Scientist: The target is molybdenum cofactor biosynthesis protein D from Synechococcales: MLRVLLFASLRERAGWEERTLPLPSESPTARQVWEGLHLGPLLGISIAVNQQLVDADQRLKAGDELAFLPPFTGG

The starting nanobody, numbered sequentially along its chain, is: EVQLVESGGGLVQPGGSLTLSCAASGFTGVFLPWAWYRQAPGKKRELVAYIYDKNRKVYMKSVKGRFTISRDNAKNSVYLQMNSLRAEDTAVYYCAAMADDEDESYWGQGTLVTVSS

Predicted starting complex, target first:
Amino acid sequence: MLRVLLFASLRERAGWEERTLPLPSESPTARQVWEGLHLGPLLGISIAVNQQLVDADQRLKAGDELAFLPPFTGG
Amino acid sequence: EVQLVESGGGLVQPGGSLTLSCAASGFTGVFLPWAWYRQAPGKKRELVAYIYDKNRKVYMKSVKGRFTISRDNAKNSVYLQMNSLRAEDTAVYYCAAMADDEDESYWGQGTLVTVSS
């Protein structure tokens, strides 16, 4: 099971901020989990596993906390 | 307007510590996330730490365990405690904040941190 967190405007897009979800495969990537959420393209989204930023190819295991953060824009 | 102003940057030896501060003025909106970014010469700006509340914080791999992000809502401020500093932490550090639950972002002008012997 994965604990999935959505931050900021992603919560409104999904209608939830936290869910516990089954792993879609034995060792899924963060990208694969995002694609299964059907929230749109991953471009610009930051990804964290257990409070540490990772890239989209990071493999996940049972018990992981997975967070998606929208970008700060401008600057 | 809204202005974010960083402070606390400077020159420090490897292994040293610094505390960065960022205060917002002119902001009357709803509570929002804060972040610290950094940009070293010749590199892209990268997310260093992100805070939504005291329980929801995120760090880049190379700083986790050394840096701590925190916020003070009464002072409309965010902080970055940087310990065990390394030469590779040398960069201009920028604070950023989002207004309420919109995607509108505000940025500071940056504060330079130099870690050198």

Colleague: Every structure and binding outcome here comes from computation rather than experiment.

Scientist: Does predicted binding go up, down or stay flat with A97W in the binder?

Colleague: Down. Ala97 in CDR3 only grazes target Phe72, and tryptophan does no more. The extra bulk may be hard to accommodate, but the contacts don't explain the loss.

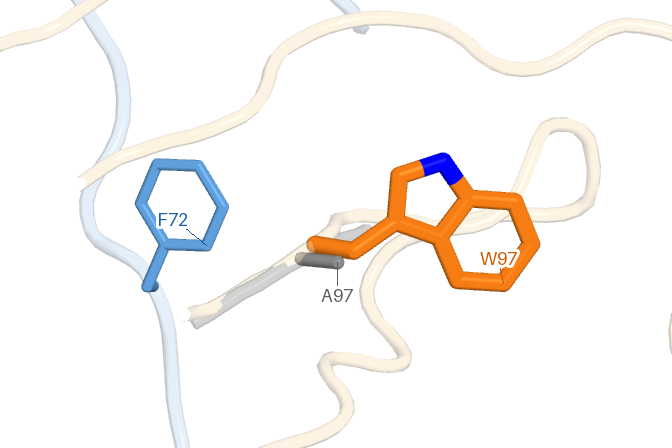
A97W beside target Phe72, with the old side chain gray, the new one orange and target residues blue. Only one of the repeated predictions is pictured each time, with dashes for its possible hydrogen bonds; only those that persist from model to model count as bonds in the text.

Scientist: Following V58D+A97Y, how does the mutant compare with the running best, still the starting design?

Colleague: It is predicted to bind far worse. Val58 in CDR2 rests against target Ala48, Gln51, Leu53 and Leu69. Aspartate loses both leucines and brings a negative charge near target Glu65. Binder Tyr97 hardly reaches target Phe72, and binder Tyr50 loses contact with it. A charge on that greasy patch is plausibly costly, though either change could contribute.

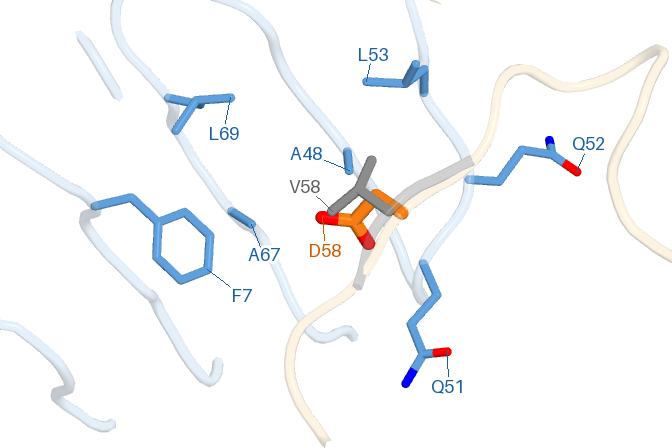
V58D among target Ala48, Gln51, Leu53 and Leu69.

Scientist: Is the S105V mutant a stronger binder than the running best?

Colleague: No, weaker in the prediction. Ser105 in CDR3 lies against target Phe72 and Thr73 and hydrogen-bonds to the Thr73 backbone. Valine keeps the packing but has no hydroxyl for that bond. Hydrogen bonds from binder Arg45 and Asp103 to the target's tail also disappear.

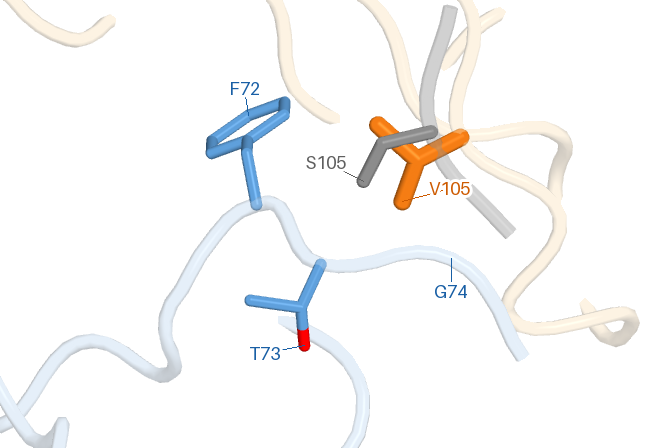
S105V with target Phe72, Thr73 and Gly74.

Scientist: What does Y50F do to binding?

Colleague: It greatly strengthens predicted binding, and this mutant becomes the running best. Either ring at this CDR2 position touches target Phe7, Leu69 and Phe72, so the contacts don't explain the gain. Shedding a hydroxyl may suit that nonpolar patch, at least with the binder's present neighbouring residues.

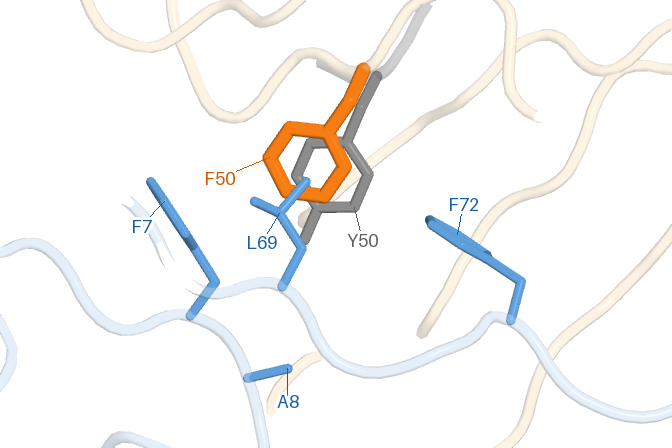
Y50F with target Phe7, Leu69 and Phe72.

Scientist: Is V58T favourable or unfavourable?

Colleague: Neither; it is predicted to be neutral and isn't kept. Threonine holds on to target Ala48, Gln51 and Leu53 and trades Leu69 for Gln52, while binder Arg56 loses its salt bridge to target Glu17. Being uncharged and shaped like valine probably makes threonine acceptable.

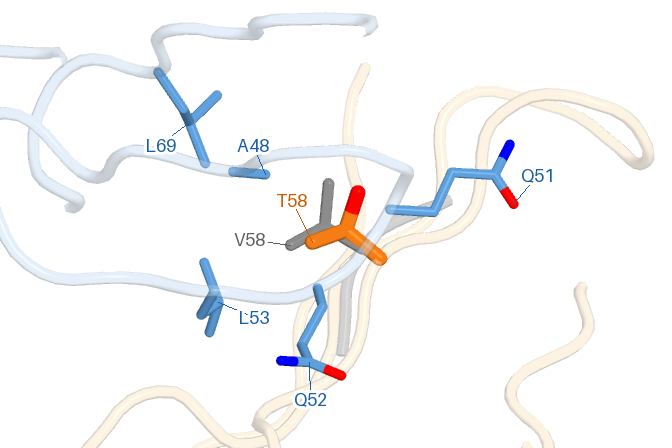
V58T among target Ala48, Gln51, Gln52, Leu53 and Leu69.

Scientist: Up, down or flat for Y52T?

Colleague: Flat, as computed, so the running best stands. In CDR2, threonine keeps the tyrosine's contact with target Phe7 but loses its hydrogen bond to target Arg11. Binder Asp53 now pairs with that arginine, and binder Lys54 replaces Arg56 as the partner of target Glu17, though it also nears the positive Arg11. These shifts may cancel.

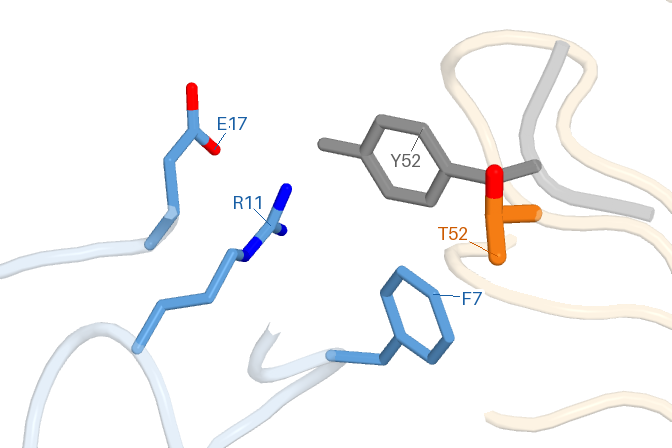
Y52T with target Phe7, Arg11 and Glu17.

Scientist: After S105T, how does the binder compare with the running best?

Colleague: It is expected to bind comparably, and serine stays. Threonine still meets target Phe72 and Thr73 but lacks the hydrogen bond to the Thr73 backbone. That bond alone therefore seems unlikely to account for the valine result.

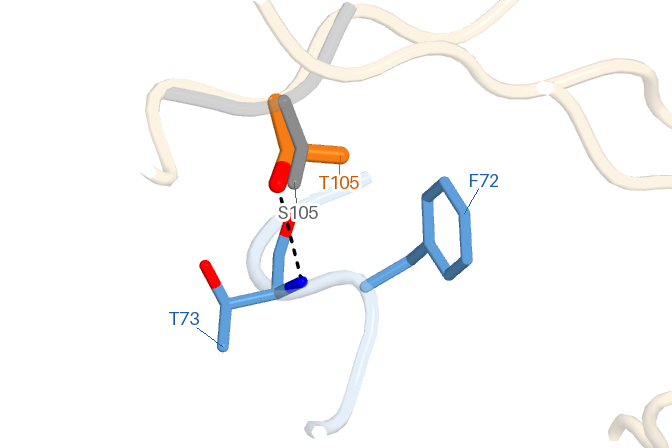
S105T beside target Phe72 and Thr73.

Scientist: Does V30I make a stronger binder?

Colleague: No, an equivalent one by prediction, and it isn't carried forward. Neither side chain at this CDR1 position makes lasting contact with the target.

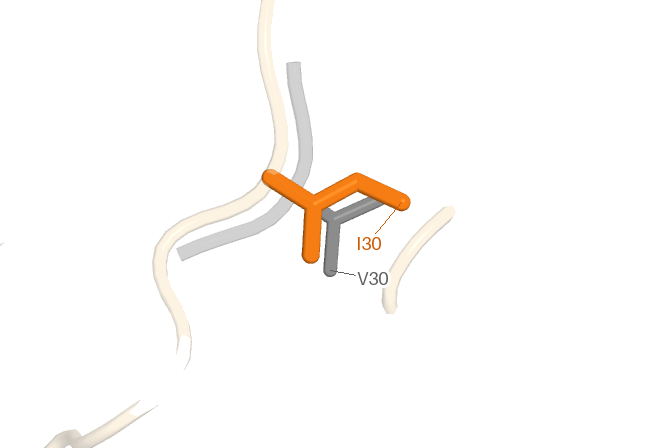
V30I, with no target residue close enough to draw.

Scientist: What does P33I do?

Colleague: It strengthens modelled binding and joins Y50F in the running best. Pro33 in CDR1 touches target Phe72, whereas isoleucine reaches Phe7 as well. Binder Leu32 and Asp101 also settle against target Ala8, although binder Arg56 loses its bridge to target Glu17. The larger hydrophobic side chain probably fills the space by the aromatic rings better.

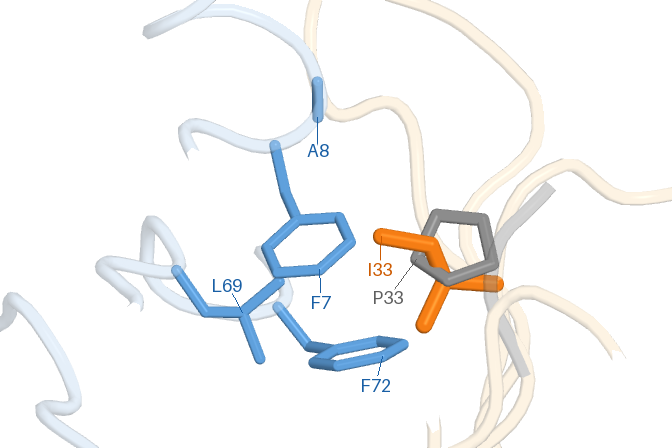
P33I with target Phe7, Ala8, Leu69 and Phe72.

Scientist: Is F50Y+Y52T favourable or unfavourable?

Colleague: Favourable in the prediction, making this the running best, with Ile33 retained. Binder position 50 still touches target Phe7 and Leu69, and position 52 still touches Phe7. Elsewhere, binder Ile33 gains target Leu69 and binder Lys54 pairs with target Glu17, while binder Asn55 loses a backbone hydrogen bond to target Gln51. Earlier, phenylalanine was much preferred at 50 and Y52T alone was neutral, so these positions appear to depend on each other or on Ile33.

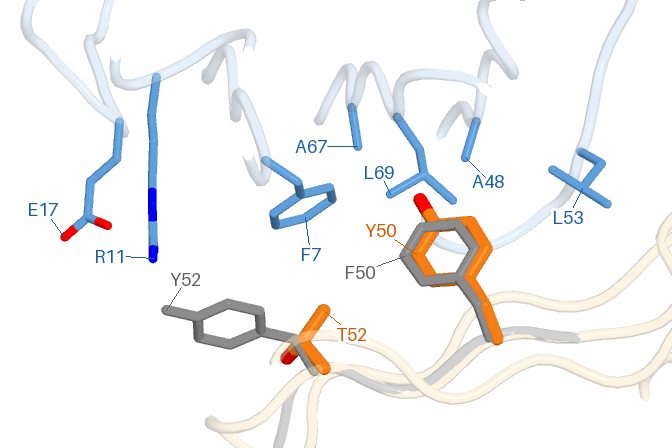
F50Y+Y52T with target Phe7, Arg11, Glu17 and Leu69.

Scientist: Does V58T+A96R send binding up, down or leave it flat?

Colleague: Down, by prediction. Thr58 adds contact with target Gln52, and Arg96 in CDR3 touches target Phe72 as alanine did. CDR3 gains backbone hydrogen bonds to target Thr73, but binder Tyr37 parts from target Phe72, and binder Met98 from target Pro70. Since V58T was neutral in an earlier design, crowding by arginine is the likelier cause, though it isn't tested alone.

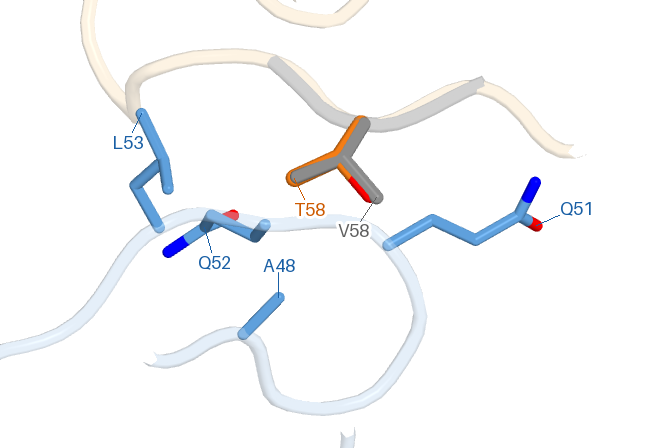
V58T with target Ala48, Gln51, Gln52 and Leu53.

Scientist: Following I33A, how does the mutant compare with the running best?

Colleague: It is predicted to bind worse. Ile33 presses against target Leu69 and Phe72, while alanine merely brushes Ala8 and Phe72. Binder Tyr50 picks up contacts with target Pro70 and Phe72, apparently without making up the difference. This supports a need for hydrophobic bulk at 33.

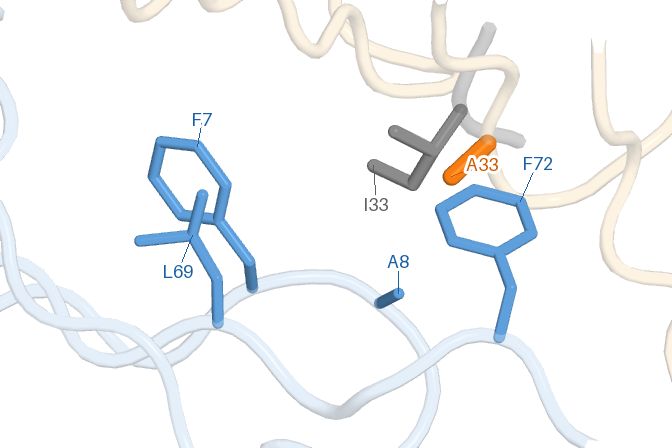
I33A with target Phe7, Ala8, Leu69 and Phe72.

Scientist: Is the K57R mutant stronger?

Colleague: No, it is computed to be equivalent, and lysine stays. This CDR2 residue hydrogen-bonds to target Gln51 through its own backbone, which arginine does too.

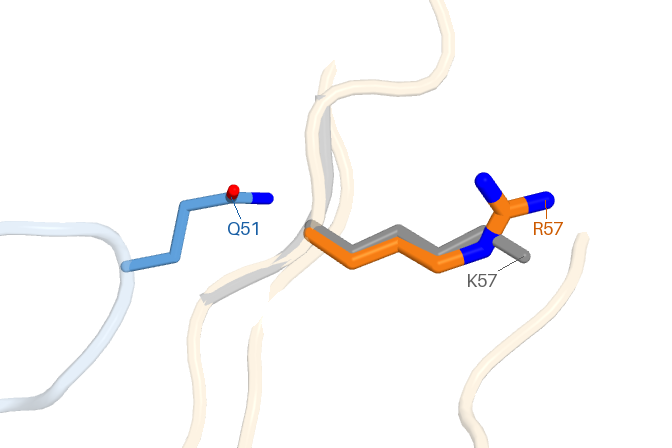
K57R beside target Gln51.

Scientist: What does M98L do to binding?

Colleague: Nothing notable; predicted binding holds steady, and methionine stays. Met98 in CDR3 touches target Pro70 and Phe72, and leucine touches Ala8 and Phe72. Either hydrophobic side chain seems adequate beside that ring.

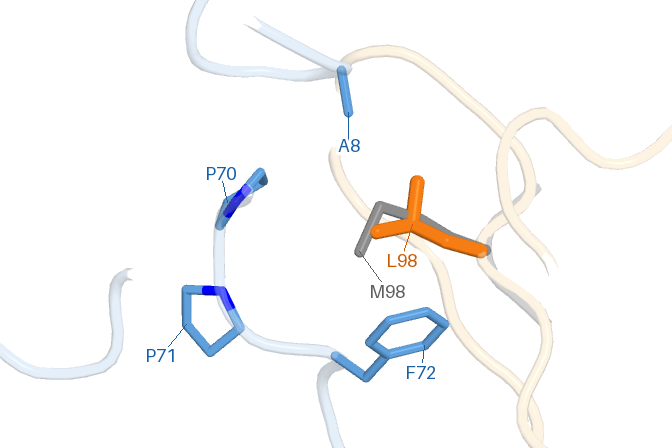
M98L with target Ala8, Pro70 and Phe72.

Scientist: Would you call Y50L favourable or unfavourable?

Colleague: Strongly unfavourable in the prediction. Binder Tyr50 spans target Phe7 and Leu69, but leucine reaches only Leu69. Binder Ile33 also parts from target Leu69, and binder Lys57 loses its backbone bond to target Gln51. Both tyrosine and phenylalanine reach target Phe7, so an aromatic ring seems to matter here.

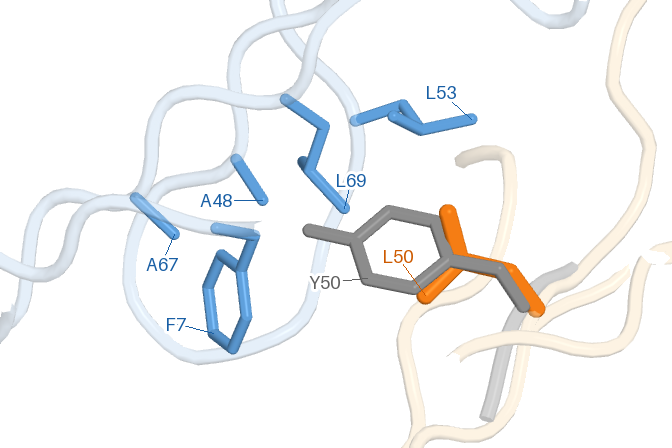
Y50L with target Phe7, Leu53 and Leu69.

Scientist: Up, down or flat with M98L+D101W?

Colleague: Down, as modelled. Asp101 in CDR3 has a salt bridge to target Arg11, a backbone hydrogen bond with Ser9, and contacts with Ala8 and the like-charged Glu12. Tryptophan keeps none of these, Leu98 touches only target Phe72, and binder Asp103 and Ser105 lose backbone bonds to target Thr73. M98L alone was neutral, which points to tryptophan or the combination.

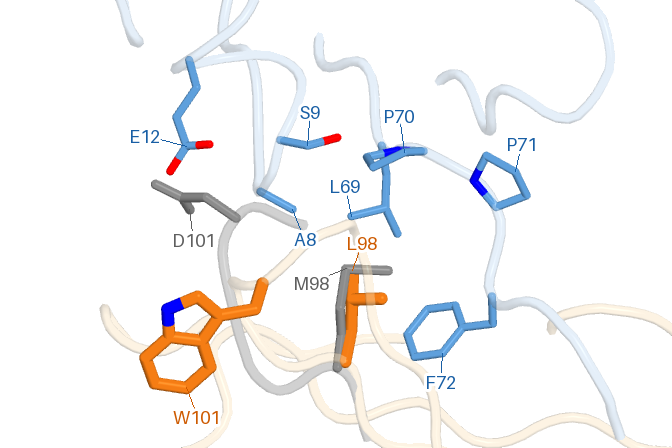
M98L+D101W with target Ala8, Ser9, Glu12, Pro70 and Phe72.

Scientist: After D101E+E104R, how does the binder compare with the running best?

Colleague: It is expected to bind comparably, and neither change is kept. Glu101 gives up the aspartate's contacts, and Arg104, also in CDR3, loses the glutamate's faint touch on target Thr73. Binder Asp100 takes over the salt bridge to target Arg11, which may compensate and doesn't happen in the Trp101 mutant.

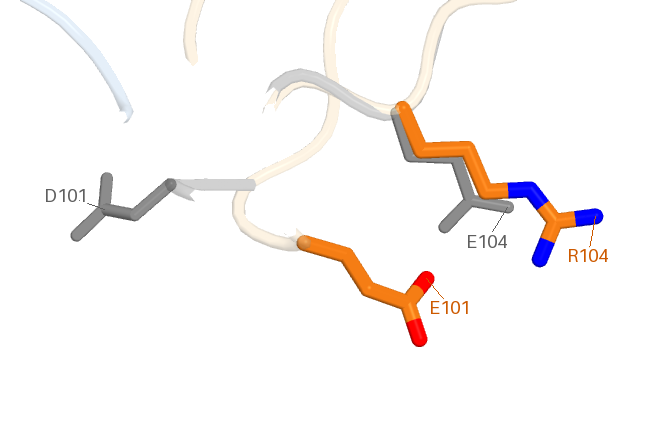
D101E+E104R, with the old binder laid onto the new pose and no target residue close enough to draw.

Scientist: Is the R56D+D101L mutant a stronger binder?

Colleague: No, it is predicted to be equivalent, so the running best stands. Arg56 in CDR2 touches target Leu5 and pairs with Glu65, but sits near the positive Arg3. Aspartate gives up both attraction and repulsion and rests on target Phe7. Leu101 makes no lasting contact, and binder Asp100 again pairs with target Arg11, suggesting that Asp101 itself is replaceable.

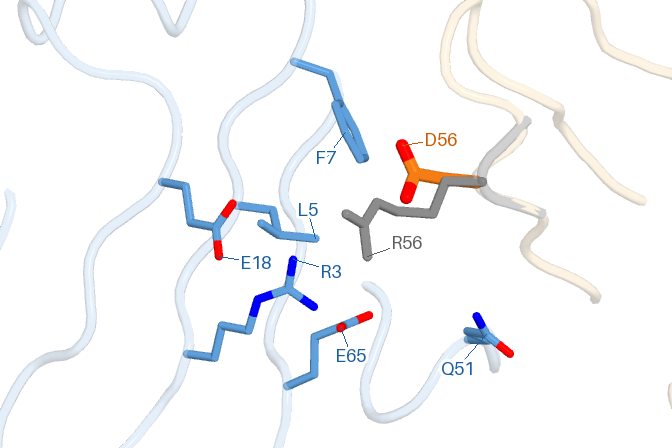
R56D with target Arg3, Leu5, Phe7 and Glu65.

Scientist: What does D103S+S105R do to binding?

Colleague: It greatly weakens predicted binding. Asp103 in CDR3 hydrogen-bonds to target Ser9 and Thr73 and lies against Pro70, and serine loses all of that. Arg105 keeps target Phe72 and bonds to the Pro71 backbone, but lets go of Thr73. Binder Asp101 also loses target Ala8, Ser9 and Arg11, with no substitute salt bridge. Much of the loop's hold seems lost, and neither change can be singled out.

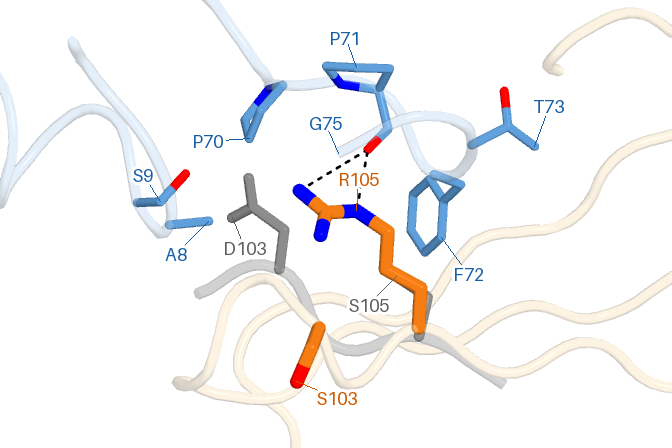
D103S+S105R with target Ser9, Pro70, Pro71, Phe72 and Thr73.

Scientist: Which design is best overall?

Colleague: The one carrying P33I+Y52T, with tyrosine back at 50. It is predicted to bind far better than the start, and its interface is modelled with confidence. Its sequence is: EVQLVESGGGLVQPGGSLTLSCAASGFTGVFLIWAWYRQAPGKKRELVAYITDKNRKVYMKSVKGRFTISRDNAKNSVYLQMNSLRAEDTAVYYCAAMADDEDESYWGQGTLVTVSS

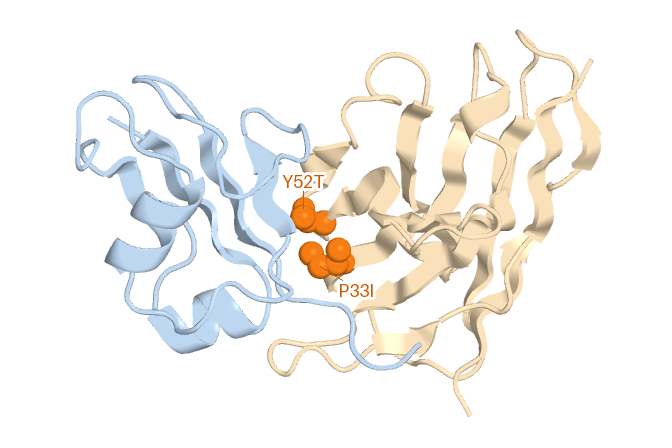
The final complex, with the target pale blue, the binder pale orange and the P33I+Y52T side chains as orange spheres.

Scientist: What does this target want from a binder?

Colleague: The predictions favour hydrophobic cover for target Phe7, Leu69 and especially Phe72, which is surrounded by binder Ile33, Ala35, Tyr37, Ala96, Met98, Ser105 and Trp107. In the binder, they favour isoleucine's bulk at 33, an aromatic ring at 50 whose best form depends on its neighbours, and valine or threonine at 58, beside the backbone bonds from Tyr59 to target Gln51 and Leu53. In CDR3 they favour methionine or leucine at 98, serine or threonine at 105, and an acidic residue within reach of target Arg11.

They disfavour alanine at 33, leucine at 50, tryptophan at 97 and valine at 105. On the less certain evidence of paired changes, they also argue against aspartate at 58, arginine at 96, tryptophan at 101, and serine at 103 together with arginine at 105.